The starting design was an antibody Fv set against a mostly helical surface of the mannose-specific EIIAB component of the Clostridium PTS system. Its heavy-chain loops CDR-H2 and CDR-H3 made most of the contacts. All structures and binding changes described here were computed predictions, not experimental observations.

Target sequence: MVGIIAISHGSYAKALINSVEMIHGKQKKIRTICLEGNNSIESLKEKIDRTIEELNVEEILILVDILGGTPYNAACLFMDRKNINVITGMNMPMIVEIIPYMVQDLDKISSLAEHFGQSGVVNIRERYNKAHENK

Starting design: VH: QVQLVQSGAEVKKPGASVKVSCKASGYLSNDDTINWMRQAPGQGLEWMGWILISRLVATYADKFQGRVTFTLDTSISTAYMELSRLRSDDTAVYYCARAINAPGTSRQLDIWGQGTLVTVSS VL: DVVMTQSPLSLPVTLGQPASISCRSSQSLVDAYGINALHWYLQKPGQSPQLLIYEASNRASGVPDRFSGSGSGTDFTLKISRVEAEDVGVYYCMQTVQPPYTFGQGTKLEIK

Predicted starting complex, target first:
């Protein structure tokens, strides 16, 4: 079982998971941490530690909003643990798609998160133009 | 247009392994998966799992977990299914099929290989 | 696992007459995108399966318009308005809402 911790500047993680739960229903093994105001990397690390303990799962996937910044840097303090991984650039298609795979191992769900987060972003103008190009 | 061409029929003894190939002609995208199914004689279709081309990550049905391995050689556009510790009830036709596996897709199997008969007998 | 139940399992039909095949799932097949992830395949004698209908109601390329699919949620139907000799084979429904992907037992269509 892989638990998910979504960490963001401001309320983005909470809002994102609320939106995901509109589709999948309530997710007991997903937690959010929203960085407000002047939280330090150290205080965020302590929140992450407590959240890992509360989840009581074998493996943890930490999702952060952007590469770099305080959520990312705090999450990376956990990379010396083999049962924890970090994926950046979290978005709704990433999380919606990986939920059915939370019963699999961390390496597999991490690879899928990376794939779905990227493949879920599509330039519709380009797709439309290709479908009609020869007309 | 994509076609999937599988390796020829095989006869194996119980306890052996079999490796079936599935060569794609034409273009495969990063969103494509190669799915594997089998069909025992006179029986229905059974999904075994898929491999995602872009990440080389595989998902297996629980029934086959620990006995099956999916791989891909991207240099020759060929997927492989290896089933180990064969039993007589593994006698079946094995199929590969393509699906697009990305957000917003419904993952239907739109292109199928011709099938590979694997016979397991003593 | 999502259980897929087809009926009938054997379907003898007079040439030129309609045929109907039911597929029922143990849970909703509406995916995260609001699409019914239910697909129909035909396996003609001695051939590999071929896609007929995807997303419950869309005909695959090259499939005659005498084939139609309908339904949503847990109950789905494949209809053939006028059965032809080339329609003989085994019809399967398949769900792709979640792994493991699962098929119905198959419906063998025969001309009587």
């Amino acid at each position: 079982m892989v638990g998910i911790i979504a960490i963001s500047h401001g309320s983005y993680a909470k809002a994102l998971i609320n939106s995901v739960e509109m589709i999948h229903g309530k997710q007991k093994k997903i937690r959010t941490i929203c960085l407000e105001g002047n939280n330090s990397i150290e205080s965020l690390k302590e929140k992450i530690d407590r959240t890992i303990e509360e989840l009581n799962v074998e493996e943890i996937l930490i999702l952060v909003d952007i590469l770099g910044g305080t959520p990312y840097n705090a999450a990376c303090l956990f990379m010396d643990r083999k049962n924890i991984n970090v994926i950046t650039g979290m978005n709704m298609p990433m999380i919606v798609e990986i939920i059915p795979y939370m019963v699999q191992d961390l390496d597999k769900i991490s690879s899928l998160a990376e794939h779905f987060g990227q493949s879920g972003v599509v330039n519709i103008r380009e797709r439309y133009n290709k479908a009609h190009e020869n007309k | 247009q994509v076609q999937l061409v599988q390796s020829g029929a095989e006869v194996k003894k119980p306890g052996a392994s079999v490796k079936v190939s599935c060569k794609a002609s034409g273009y495969l995208s990063n969103d494509d998966t190669i799915n594997w199914m089998r069909q025992a004689p006179g029986q229905g279709l059974e999904w075994m799992g898929w491999i995602l081309i872009s990440r080389l990550v595989a998902t297996y049905a629980d029934k086959f977990q620990g006995r099956v391995t999916f791989t891909l050689d991207t240099s020759i556009s060929t997927a492989y299914m290896e089933l180990s510790r064969l039993r007589s009830d593994d006698t079946a036709v094995y199929y590969c099929a393509r699906a697009i596996n990305a957000p917003g897709t419904s993952r239907q199997l739109d292109i199928w290989g011709q099938g590979t008969l694997v016979t397991v007998s003593s | 696992d999502v259980v897929m139940t087809q009926s009938p399992l054997s379907l003898p039909v007079t040439l030129g007459q309609p045929a109907s095949i039911s597929c029922r799932s143990s849970q909703s097949l509406v995916d995260a995108y609001g699409i019914n992830a239910l697909h129909w395949y035909l396996q003609k004698p001695g051939q590999s399966p071929q896609l007929l209908i995807y997303e419950a109601s869309n005909r695959a390329s090259g499939v005659p318009d005498r084939f139609s699919g309908s339904g949503s949620g847990t109950d789905f139907t494949l209809k053939i308005s006028r059965v032809e000799a080339e329609d003989v084979g085994v019809y399967y429904c398949m769900q792709t809402v979640q792994p493991p992907y699962t098929f119905g037992q198959g419906t063998k269509l025969e001309i009587k």

Binder residues carry H: or L: for the heavy or light chain and are numbered sequentially along each; target residues have no prefix.

In CDR-H2, H:Trp50 lay against Tyr101 and Leu112, H:Leu52 against His115, and H:Val57 against Lys108 and Ser111. H:Arg55 formed a salt bridge with Glu114, and the backbone of H:Ala58 hydrogen-bonded to Lys108. In CDR-H3, H:Asn101 met His115 and Phe116, while H:Pro103 nestled among Pro93, Glu97, Phe116, Ser119 and Gly120. H:Arg107 and L:Tyr33 both engaged Glu97, and L:Pro99 rested on Tyr101. This design was the first baseline, the standard that each mutant was built from and compared with.

The first mutant changed H:Val57 to Gln, replacing the side chain that lay against Lys108 and Ser111. Predicted recognition of the target was far poorer. No reliable pose emerged, but a longer, polar side chain may have fitted badly where compact valine had sat.

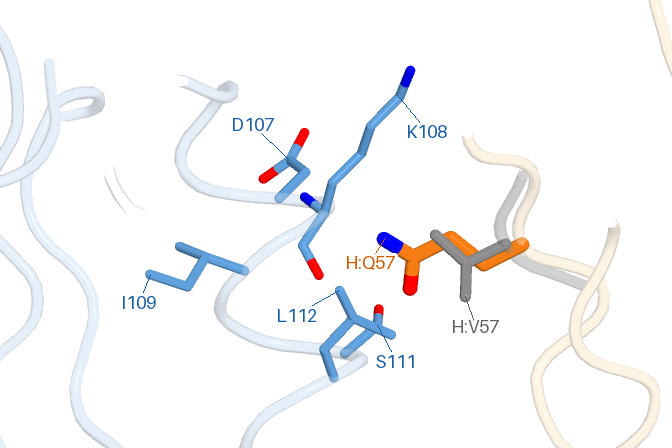
H:Val57 to Gln, laid onto the baseline pose, with the old side chain gray, the new one orange and target residues including Lys108, Ser111 and Leu112 blue. Throughout, dashed lines are the polar contacts of just the one model drawn; a bond that most other predictions lack is treated as absent in the text.

The next combined H:Arg55 to Lys with H:Asn101 to Ile. The arginine had paired with Glu114 and hydrogen-bonded to Gln118; the asparagine had touched Phe116 and bonded to His115 through its backbone. This mutant was expected to keep roughly the baseline's affinity and was not carried forward. Lysine preserved the salt bridge and traded Gln118 for contact with Ser111 and His115, while isoleucine kept both of asparagine's interactions, which probably explained the similarity.

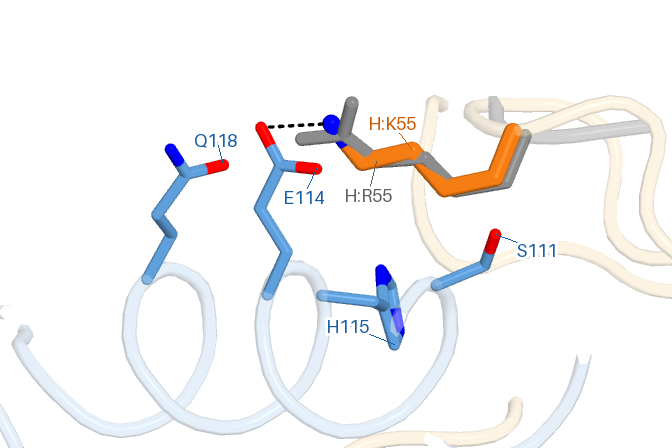
H:Arg55 to Lys beside Ser111, Glu114, His115 and Gln118.

H:Asn101 to Phe altered the same neighbor of His115 and Phe116 on its own. Computed affinity stayed about level, and the baseline stood. The ring lay against both residues, the backbone bond survived, and H:Ser54 gained a hydrogen bond to His115. A bond made by the backbone can tolerate different side chains, though the added contacts brought no evident benefit.

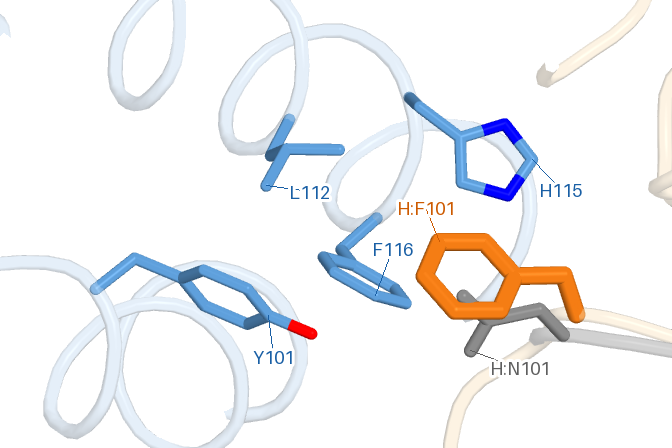
H:Asn101 to Phe with Tyr101, Leu112, His115 and Phe116.

H:Asn101 to Gln came together with H:Arg107 to Tyr, which replaced the salt-bridge partner of Glu97. Modelled recognition was poorer, and the pose was uncertain. Loss of the positive charge was a plausible cause, although the two substitutions could not be separated.

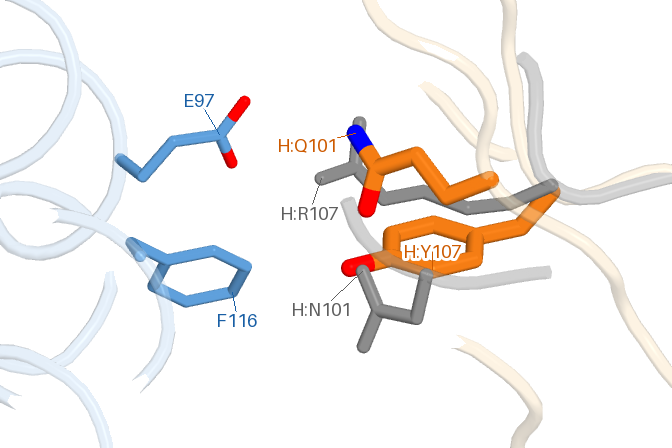
H:Asn101 to Gln and H:Arg107 to Tyr, laid onto the baseline pose near Glu97 and Phe116.

H:Thr59 to Ser trimmed a CDR-H2 residue that grazed Tyr101 and Gln104. The mutant was predicted to lose affinity. It gave no dependable structure, and such faint contacts did not explain why a methyl group should matter.

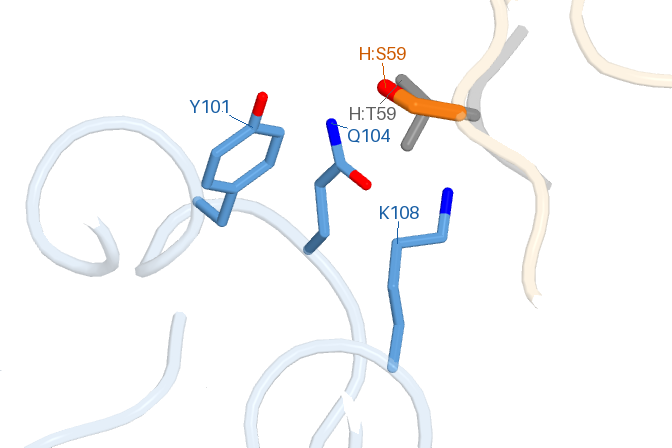
H:Thr59 to Ser near Tyr101, Gln104 and Lys108.

In CDR-L1, L:Ala32 to Tyr enlarged a residue in light contact with Ile23 and Val96. Predicted affinity fell. The complex could not be modelled with confidence, but tyrosine may have been too bulky for this hydrophobic patch.

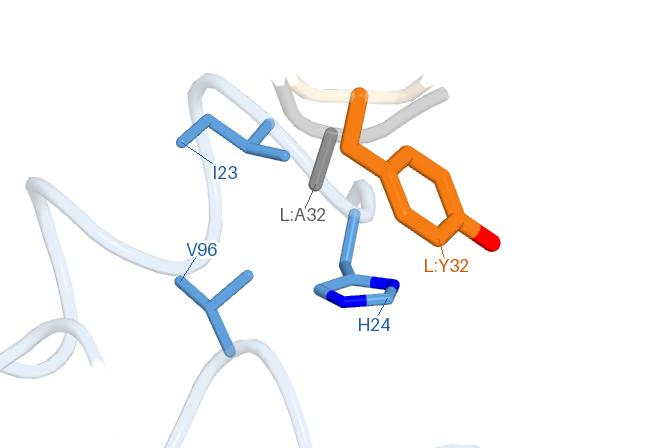
L:Ala32 to Tyr beside Ile23, His24 and Val96.

H:Arg107 to His changed only the residue paired with Glu97. Computed recognition was far poorer, with no trustworthy pose. Histidine is shorter than arginine and mostly uncharged at neutral pH, so it probably could not sustain the salt bridge.

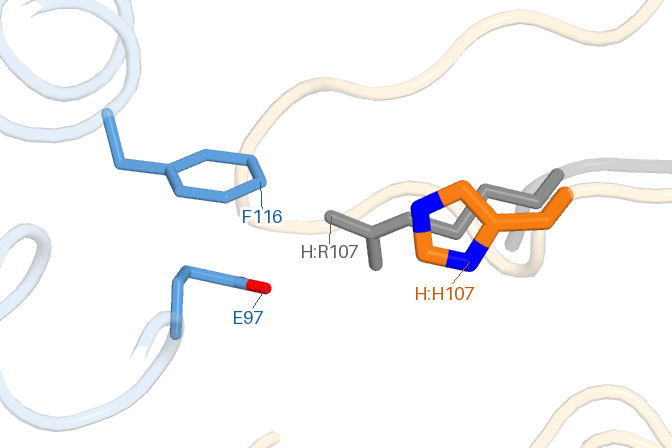
H:Arg107 to His with Glu97 and Phe116.

Another mutant joined H:Asp31 to Leu, at a CDR-H1 position skimming His115 and Ser119, with H:Asn101 to His, next to His115 and Phe116. It was expected to lose affinity. Its new contacts were unresolved, and neither substitution could be blamed individually.

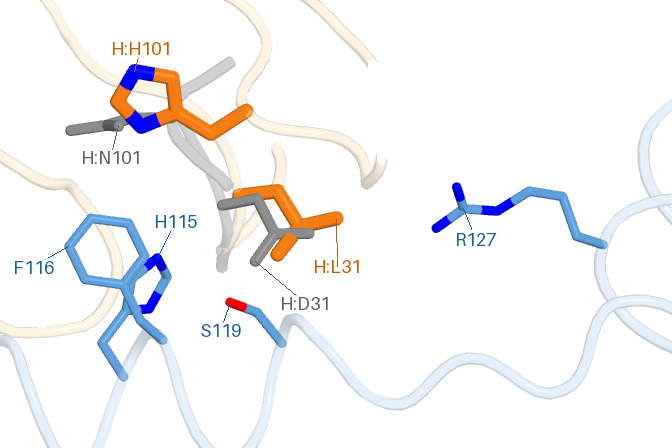
H:Asp31 to Leu and H:Asn101 to His near His115, Phe116, Ser119 and Arg127.

H:Asn101 to Val was then paired with H:Ala102 to Tyr, where alanine had brushed Glu97, Phe116 and Ser119. Modelled affinity dropped below the baseline's, and no clear pose was found. Tyrosine might have crowded the loop beside H:Pro103, but valine could also have contributed.

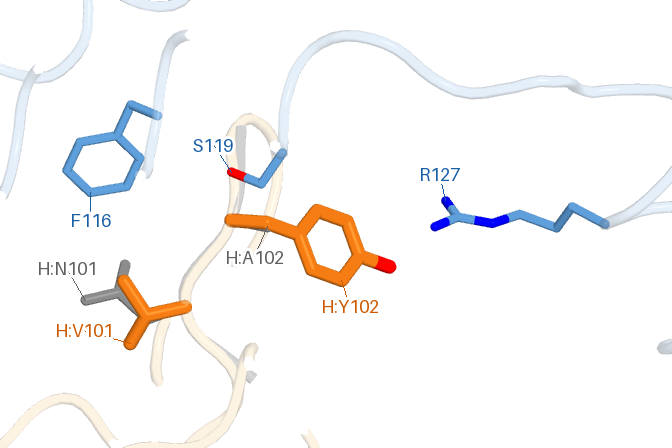
H:Asn101 to Val and H:Ala102 to Tyr near Phe116, Ser119 and Arg127.

H:Arg107 to Asn put a short, neutral amide in place of the charge facing Glu97. Predicted recognition was poorer. Although the pose was unreliable, every replacement of this arginine had accompanied a decline, suggesting that its reach and charge mattered.

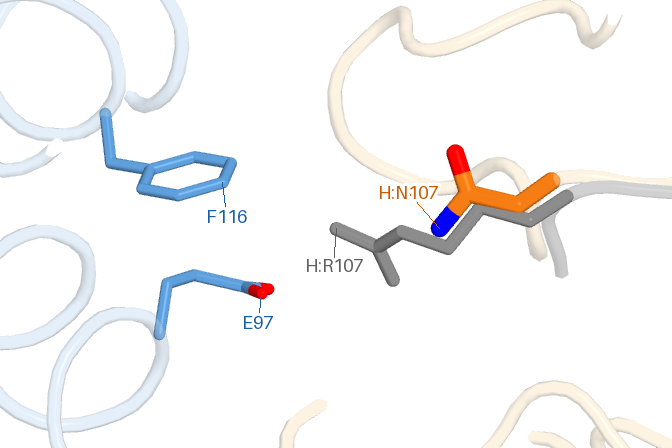
H:Arg107 to Asn with Glu97 and Phe116.

H:Gly104 to Lys added a positive side chain where CDR-H3 only just reached Glu97. The mutant was predicted to lose affinity and could not be placed confidently. Despite the nearby acid, the loop may have needed glycine's small size or backbone freedom.

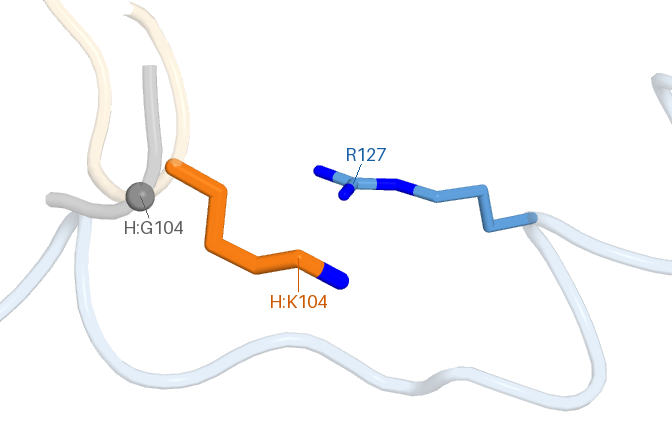
H:Gly104 to Lys near Arg127.

H:Val57 to Leu lengthened the side chain against Lys108 and Ser111 while keeping it hydrophobic. Computed affinity fell, again without a dependable pose. Taken with the glutamine result, this suggested a site suited to a short side chain, where hydrophobicity alone was not enough.

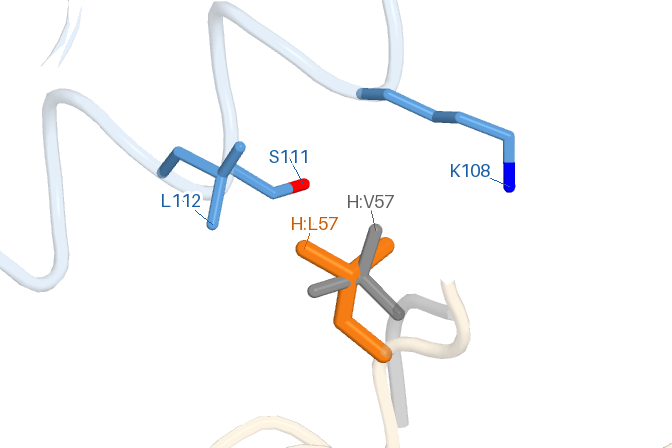
H:Val57 to Leu beside Lys108, Ser111 and Leu112.

H:Ser54 to Phe replaced a small CDR-H2 residue that had glancing contact with His115. Predicted recognition was far better, and this mutant became the baseline. The ring packed against Glu114 and His115, while H:Arg55 kept its salt bridge but lost its packing on Glu114 and its hydrogen bond to Gln118. Covering the helix surface with a broad nonpolar ring apparently outweighed those losses.

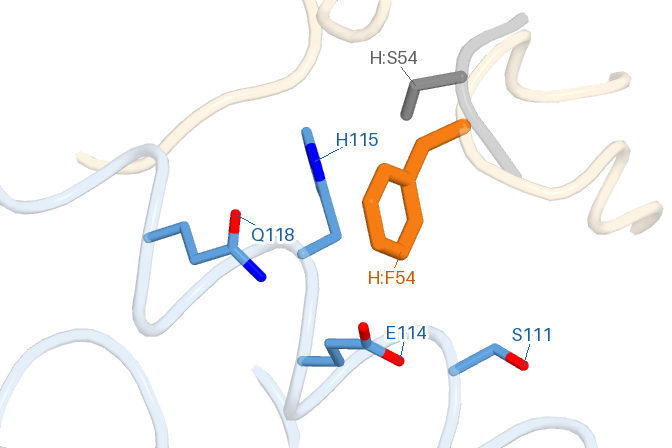
H:Ser54 to Phe with Ser111, Glu114, His115 and Gln118.

In CDR-L3, L:Pro99 to Glu changed a residue that, in this baseline, only grazed Tyr101. The mutant was expected to gain affinity and became the baseline in turn. Glutamate both lay against Tyr101 and hydrogen-bonded to it, probably helped by a longer side chain able to accept a bond from a tyrosine hydroxyl.

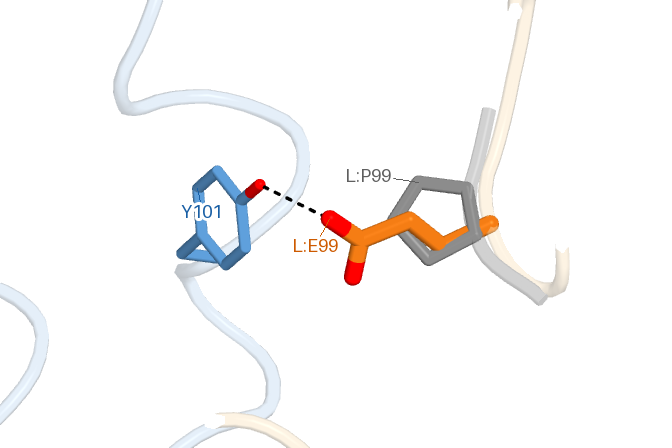
L:Pro99 to Glu beside Tyr101.

H:Ile53 to Val, at a position without stable target contact, was combined with L:Ala32 to Pro, at the edge of Ile23 and Val96. Modelled affinity rose, and both substitutions entered the baseline. Proline settled against Val96, whereas valine still made no lasting contact. A compact nonpolar ring may have fitted where tyrosine had not, but an indirect contribution from H:Val53 remained possible.

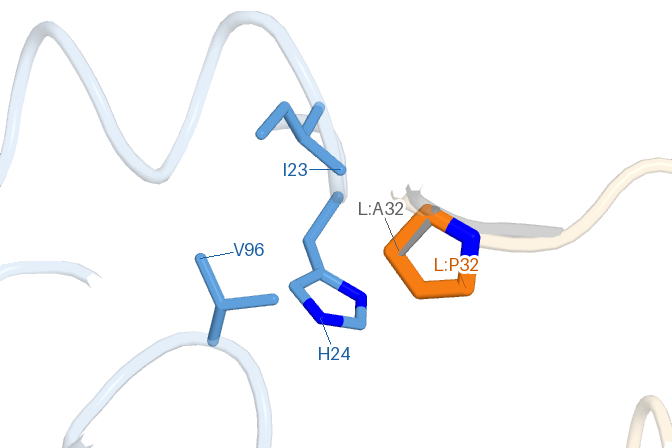
L:Ala32 to Pro beside Ile23, His24 and Val96.

H:Pro103 to Glu came with L:Tyr33 to Phe. The proline had sat among Pro93, Glu97, Phe116, Ser119 and Gly120, and the tyrosine had touched and hydrogen-bonded to Glu97. Computed recognition was far poorer, with no reliable pose. One substitution brought a negative charge near Glu97 and the other removed a hydroxyl able to bond with it; either or both could have been responsible.

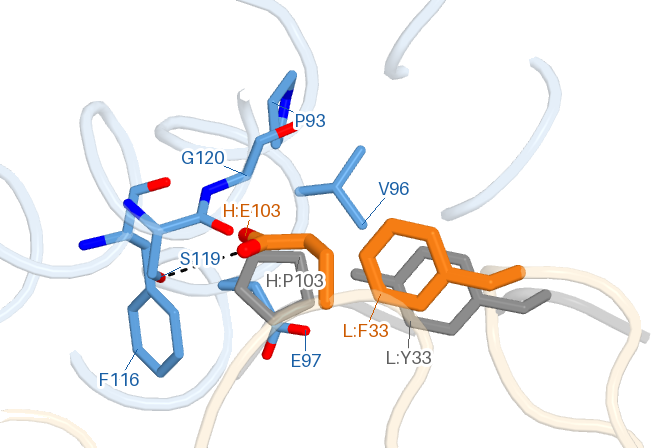
H:Pro103 to Glu and L:Tyr33 to Phe among Pro93, Val96, Glu97, Phe116, Ser119 and Gly120.

H:Phe54 to His exchanged the ring lying on Glu114 and His115 for a smaller, more polar one. The mutant was predicted to lose a great deal of affinity and was set aside. The pose shifted and histidine held no stable contact with the target, supporting the inference that this position benefited from a large hydrophobic surface.

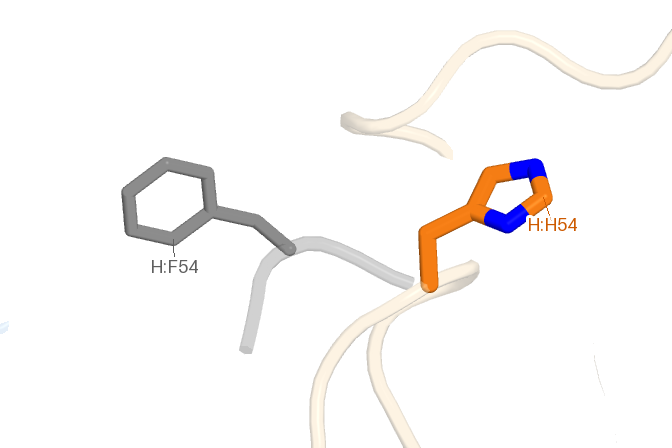
H:Phe54 to His, with the baseline binder laid onto the mutant's pose.

The best design overall carried H:Ile53 to Val, H:Ser54 to Phe, L:Ala32 to Pro and L:Pro99 to Glu. Its predicted binding was far better than that of the start, and its interface was modelled with confidence.

Final design: VH: QVQLVQSGAEVKKPGASVKVSCKASGYLSNDDTINWMRQAPGQGLEWMGWILVFRLVATYADKFQGRVTFTLDTSISTAYMELSRLRSDDTAVYYCARAINAPGTSRQLDIWGQGTLVTVSS VL: DVVMTQSPLSLPVTLGQPASISCRSSQSLVDPYGINALHWYLQKPGQSPQLLIYEASNRASGVPDRFSGSGSGTDFTLKISRVEAEDVGVYYCMQTVQEPYTFGQGTKLEIK

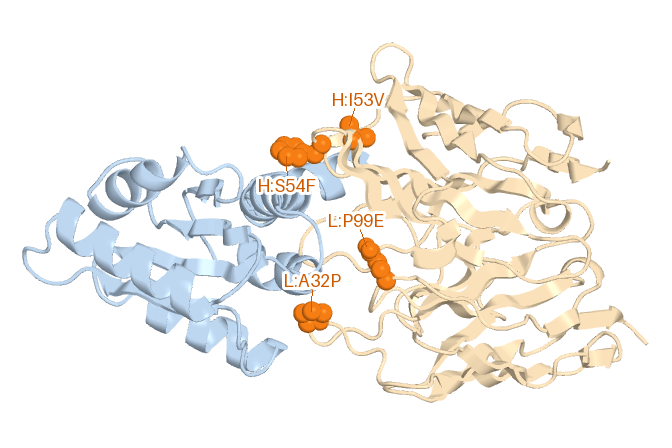
The whole final complex, with the target pale blue, the binder pale orange and side chains that differ from the start as orange spheres.

Taken together, the predictions favored a binder that covered the target helix running from Lys108 to Gly120 while satisfying Glu97. Along the helix, that meant a hydrophobic ring at H:54 over Glu114 and His115, supported by H:Leu52, a positive side chain at H:55 and a short valine at H:57, which ended up against Leu112. H:Ala58 and H:Asn101 supplied backbone hydrogen bonds, and the latter position tolerated phenylalanine. Around Glu97, the favored arrangement kept H:Arg107, H:Pro103 and L:Tyr33. The light chain did best with a hydrogen-bond acceptor at L:99 for Tyr101 and, less certainly, a compact nonpolar residue at L:32 for Val96. The predictions argued against removing the charge at H:107, lengthening H:57, trimming H:59, or placing histidine at H:54, lysine at H:104 or tyrosine at L:32, and against combining an acid at H:103 with loss of the L:33 hydroxyl.